Target, a PIN domain-containing protein from Nostocales: MTAILDISFLVATVDIKDENYGRILDVIVDSKEVLVLPTTVLPEVCHLLASRLGYPTTKQVLTELAHSNVIIEGIDKTDLKRVTEILDQYTDSKLNFVDATIVAIAERMNITKIFTLNKPIFSIISPQHCAGFEIFPE

Starting binder, a nanobody (VHH): ELQLVESGGGLVQAGGSLTVSCAASGRTDSRQILGWSRQAPGKERELVAVIQDSGETYYADTVKGRFTISRDNAKNTLYLQMNSLKPEDTAMYYCAALYILDGTLTYWGQGTQVTVSG

The site is largely helical. The binder's CDR2 lies against target Ile16, Tyr21 and Gly22, while CDR3 and several framework residues cover the hydrophobic stretch of target Leu25, Ile28 and Val29. CDR3 also reaches target Thr13, Glu64, Leu65 and nearby loops. Numbering is sequential along each chain and follows no antibody scheme. All structures and binding effects here are computed, not measured.

The starting binder is the current lead. What do V50M in CDR2 and L101R in CDR3 do together?

Result: The variant ranks lower. Binder Val50 had rested on target Leu25, and binder Leu101 on target Glu64 and Leu65, but the new complex cannot be modelled reliably. Extra bulk or charge may disturb this packing, though neither substitution can be blamed alone.

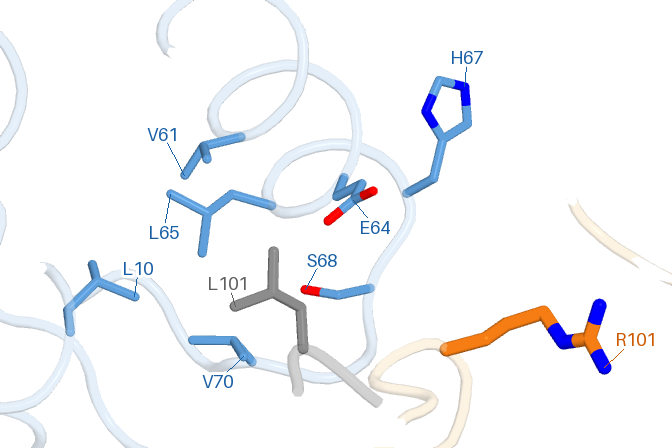
L101R laid onto the earlier pose, with the old side chain gray, the new one orange and target residues, including Glu64 and Leu65, blue. Here and below, any dashes link polar atoms that lie close in one sampled model; the text goes by what most predictions agree on, which may be fewer bonds.

How does R31G in CDR1 fare alongside L101E?

Result: The predicted effect is negative. Binder Arg31 had touched target Glu64 and hydrogen-bonded to it through the backbone, and the variant has no dependable binding mode. Losing the arginine, placing a carboxylate near target Glu64, or both could be responsible.

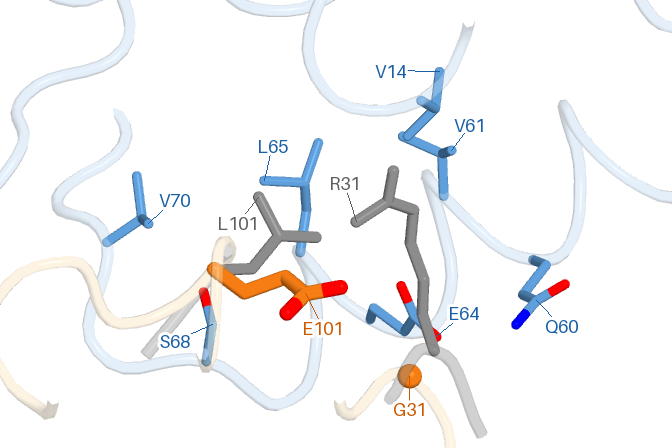
R31G and L101E with target Val14, Val61, Glu64 and Leu65.

What follows from combining Y58T in CDR2 with L98Q in CDR3?

Result: The rank is about the same, and the current lead stays. Binder Thr58 gives up the tyrosine's contacts with target Ile16, Tyr21 and Gly22, while binder Gln98 leaves target Leu25 and only grazes Ile28, Ser31 and Lys32. The whole binder shifts, forming new contacts with target Thr13, Val29 and His67 that may offset the losses.

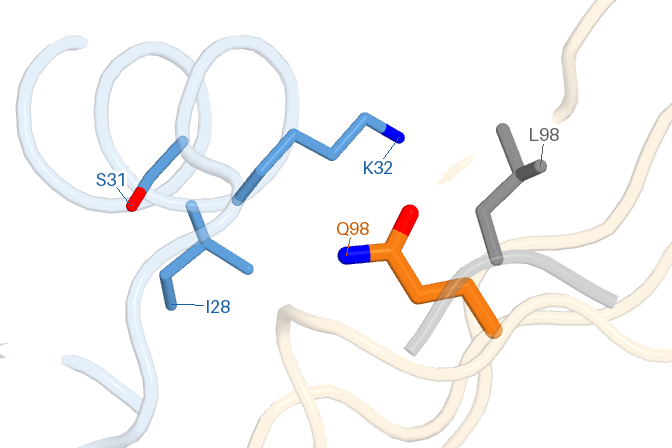
L98Q near target Ile28, Ser31 and Lys32, with the old binder laid onto the new pose.

What does L98Y do on its own?

Result: Predicted affinity is essentially unchanged, so leucine stays. The side chain trades target Leu25 for Val29, one helical turn away, apparently an even exchange.

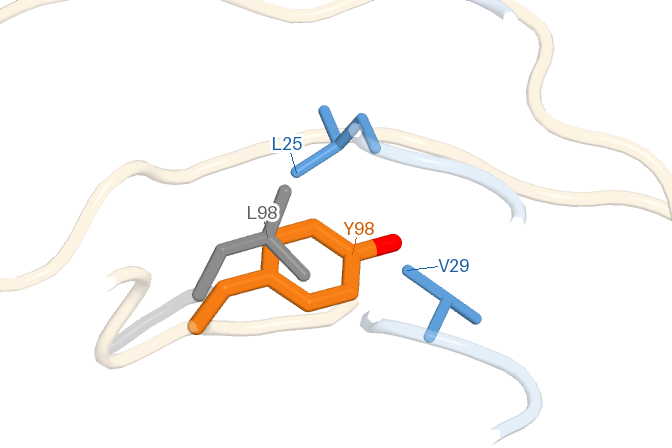
L98Y with target Leu25 and Val29.

How does Y58W compare with the current lead?

Result: It ranks higher and becomes the current lead. Binder Trp58 meets the same target residues as the tyrosine did: Ile16, Tyr21 and Gly22. The contacts alone do not explain the gain, but a broader ring may better cover the surface left open by a glycine.

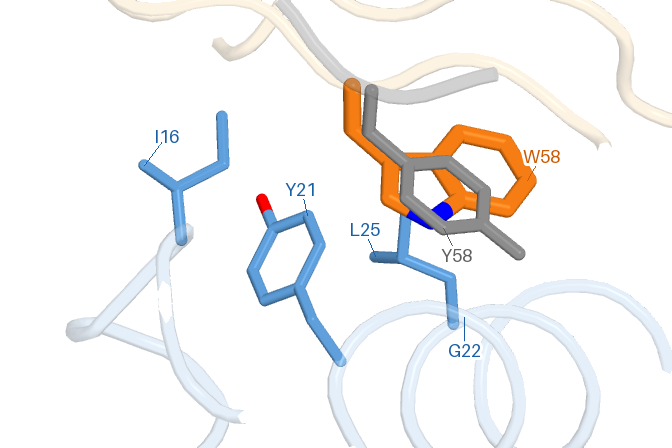
Y58W with target Ile16, Tyr21 and Gly22.

With Trp58 in the binder, what is the effect of L101T?

Result: The substitution is disfavored by the calculation. Threonine keeps contact with target Glu64 but loses Leu65, and neighboring binder Ile100 loses target Ile28. The shorter, more polar side chain probably fills this spot less well.

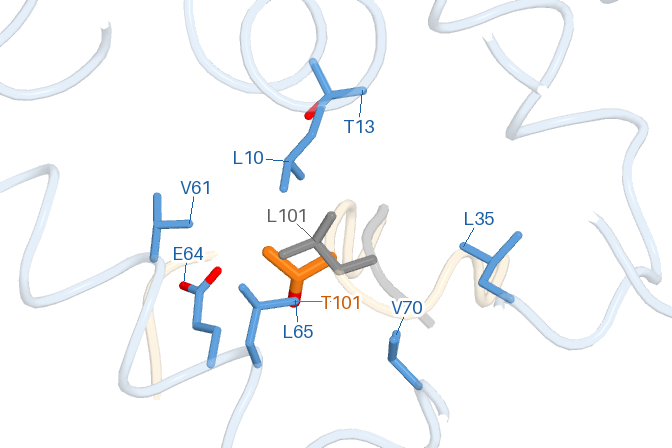
L101T with target Leu10, Val61, Glu64 and Leu65.

What happens with Q52L in CDR2?

Result: The predicted effect is neutral, and the substitution is not kept. Both side chains lie against target Ile16, but leucine cannot make glutamine's hydrogen bond to the backbone of target Val14. A more hydrophobic contact may just repay that loss.

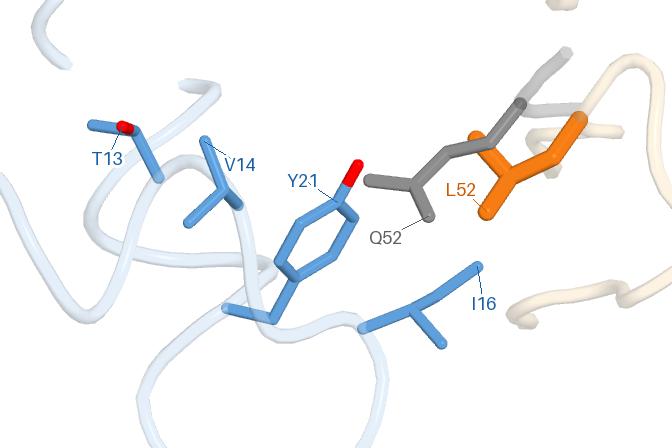
Q52L with target Val14, Ile16 and Tyr21.

How does the complex respond to E56I, also in CDR2?

Result: Predicted affinity falls. Binder Glu56 had touched target Ile16 and formed a salt bridge with target Lys17, whereas the variant cannot be placed with confidence. Losing the charge pair is a plausible cause.

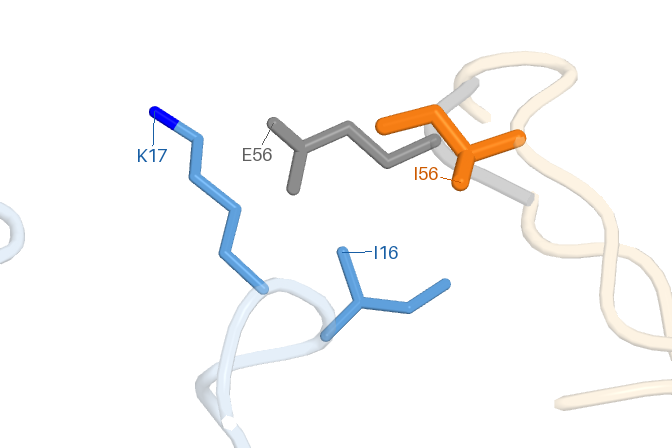
E56I with target Ile16 and Lys17.

What does V50L change?

Result: The variant ranks about level with the current lead, which stays. Valine sits against target Leu25, whereas leucine only brushes Ile16, Tyr21 and Leu25. Elsewhere, binder Glu56 gains packing against target Lys17 and binder Trp108 loses target Val29, so the extra carbon seems to add nothing overall.

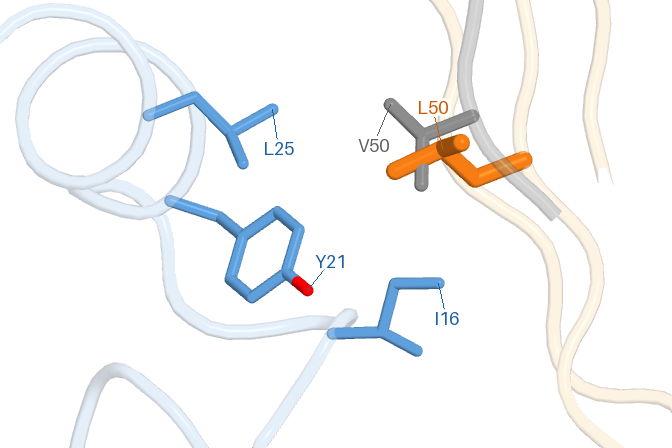
V50L with target Ile16, Tyr21 and Leu25.

What is the effect of L101P?

Result: It is predicted to destabilize the complex. Proline keeps target Leu65 and reaches Leu10 but loses Glu64. Its ring also restricts the backbone and removes an amide hydrogen, which may suit this part of CDR3 poorly.

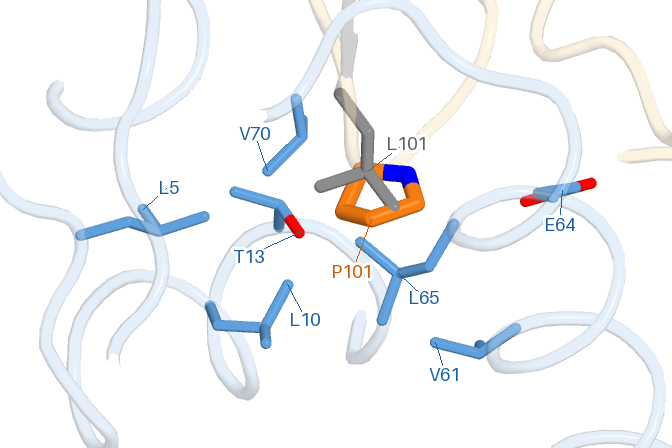
L101P with target Leu10, Glu64 and Leu65.

How does G103V in CDR3 fare?

Result: The calculation shows no clear preference, and glycine stays. Binder Gly103 only skims target Ile28, Ser31 and Glu33, while valine settles against Ser31 and Lys32. A purely nonpolar group may gain little from these polar loop residues.

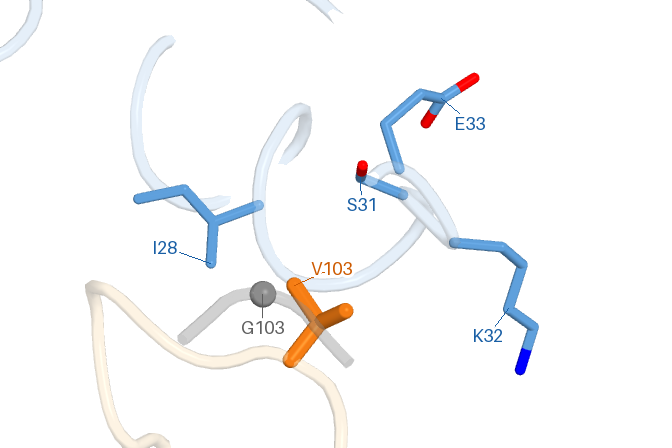
G103V with target Ser31, Lys32 and Glu33.

And G103T, at the same position?

Result: The predicted effect is positive, making this variant the current lead. Where glycine hardly engaged, binder Thr103 contacts target Ser31 and Leu35 and hydrogen-bonds to the backbone of target Glu33. Threonine and valine are close in size and shape, so the hydroxyl is the likely difference.

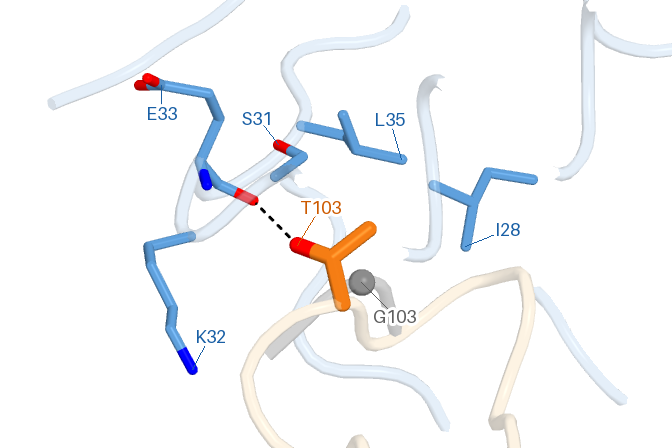
G103T with target Ser31, Glu33 and Leu35.

With Trp58 and Thr103 in the binder, what does L101K do?

Result: Predicted affinity falls sharply. Leucine had rested against target Glu64 and Leu65, and with lysine no reliable arrangement emerges. Although target Glu64 might seem to invite a positive charge, the cost of burying one among its hydrophobic neighbors probably dominates.

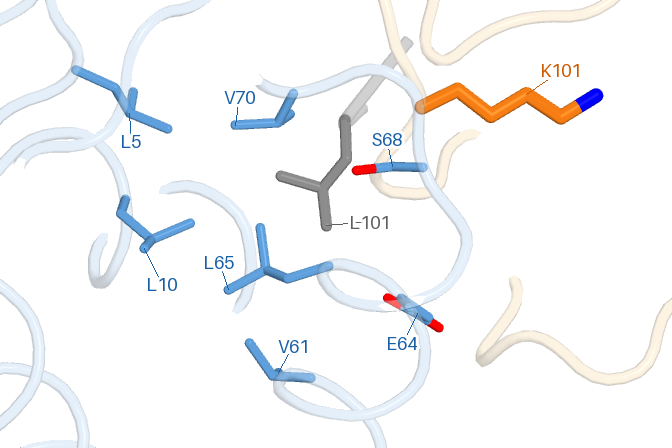
L101K with target Leu10, Val61, Glu64 and Leu65.

How does L98F compare?

Result: It is favored by the calculation and joins the current lead. Binder Leu98 by now lies against target Val29, whereas phenylalanine spans Leu25, Ile28 and Val29, a good match for a nonpolar ring. Binder Leu47 also gains a backbone hydrogen bond to target Asp26, and binder Leu101 adds target Ser68 and Val70. These gains appear to outweigh the lost contact of binder Gln52 with target Ile16 and the lost hydrogen bond of binder Asp102 to target Asn69.

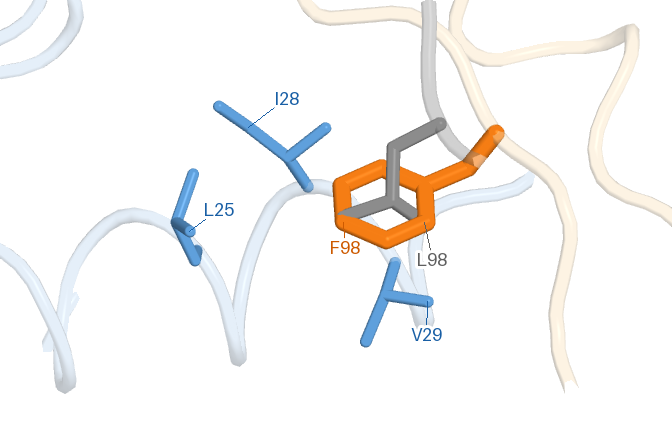
L98F with target Leu25, Ile28 and Val29.

What happens when F98Y adds a hydroxyl to that ring?

Result: The variant ranks far lower. Tyrosine retains only target Val29, and the surrounding changes that came with phenylalanine are reversed. The hydroxyl probably keeps the ring from seating on the hydrophobic helix face, which also fits tyrosine's earlier failure to improve on leucine.

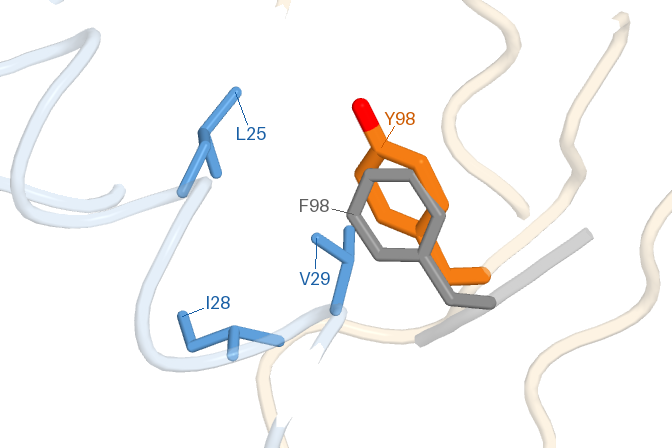
F98Y with target Leu25, Ile28 and Val29.

With Phe98 retained in the binder, what is the effect of L101Y?

Result: Predicted affinity holds about steady, and leucine stays. Tyrosine keeps target Glu64 and Leu65 but gives up Ser68 and Val70. The position seems to tolerate a large, uncharged ring.

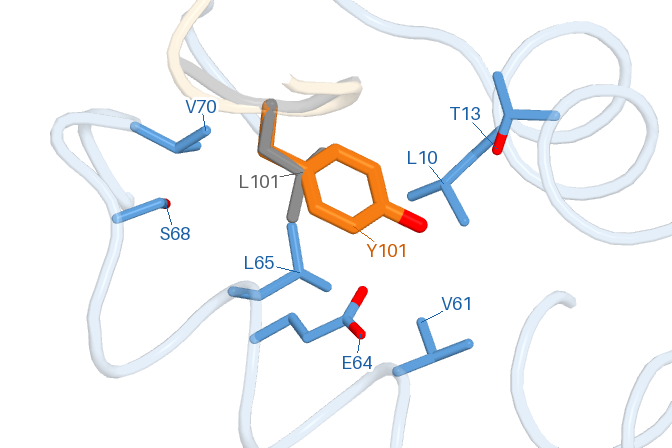
L101Y with target Glu64, Leu65, Ser68 and Val70.

What does Q52L do in a binder carrying Trp58, Phe98 and Thr103?

Result: It is predicted to stabilize the complex and enters the current lead. Here binder Gln52 hydrogen-bonds to target Tyr21 but no longer covers Ile16. Leucine trades that bond for the Ile16 contact, while binder Ile33 and Leu47 gain packing against target Leu25 and Asp26, respectively. The earlier neutral outcome may reflect that glutamine then already made this contact with Ile16.

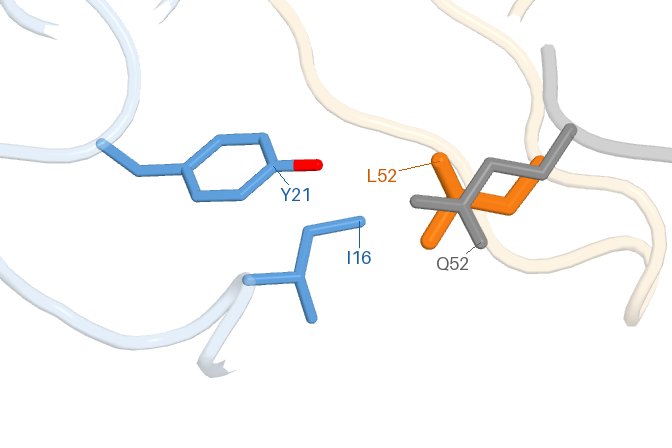
Q52L with target Ile16 and Tyr21.

What do I100L and L101Y do together?

Result: Predicted affinity rises, and both substitutions are kept. Binder Leu100 retains target Thr13 but loses Ile28, which binder Thr103 now touches. Binder Tyr101 leaves target Ser68 and Val70 to nestle among Leu10, Thr13, Val61, Glu64 and Leu65, with a hydrogen bond to Thr13. Leucine next door may let the ring settle differently, but I100L is untested alone and Q52L has arrived since the neutral L101Y variant, so the credit cannot be divided.

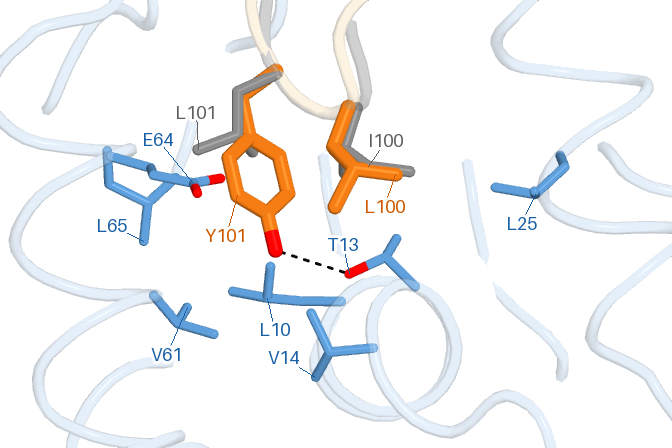
I100L and L101Y with target Leu10, Thr13, Val61, Glu64 and Leu65.

This variant is the best of the series. It carries Q52L, Y58W, L98F, I100L, L101Y and G103T, ranks far higher than the start, and has a confidently predicted interface.

Final sequence: ELQLVESGGGLVQAGGSLTVSCAASGRTDSRQILGWSRQAPGKERELVAVILDSGETWYADTVKGRFTISRDNAKNTLYLQMNSLKPEDTAMYYCAAFYLYDTTLTYWGQGTQVTVSG

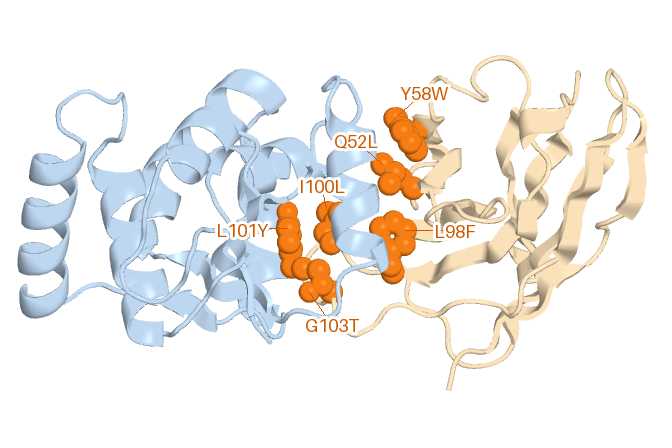
The final complex, with the target pale blue, the binder pale orange and side chains that differ from the start as orange spheres.

Against this target, the predictions favor broad hydrophobic coverage with a few well-placed polar groups. Binder position 98 does best with phenylalanine across target Leu25, Ile28 and Val29, flanked by binder Leu47, Val50 and Trp108. Around target Ile16, they favor tryptophan at binder position 58, glutamate over isoleucine at 56 and, depending on the rest of the interface, leucine at 52. Binder position 101 calls for a large, uncharged side chain against target Glu64 and Leu65, with tyrosine ranking best when paired with binder Leu100. At binder position 103, the preference is threonine, which can hydrogen-bond to the backbone of target Glu33.

The predictions argue most strongly against lysine at binder position 101 and against adding a hydroxyl to binder Phe98. Threonine and proline at 101 are also disfavored, and arginine and glutamate there are suspect, although each appears only alongside another substitution.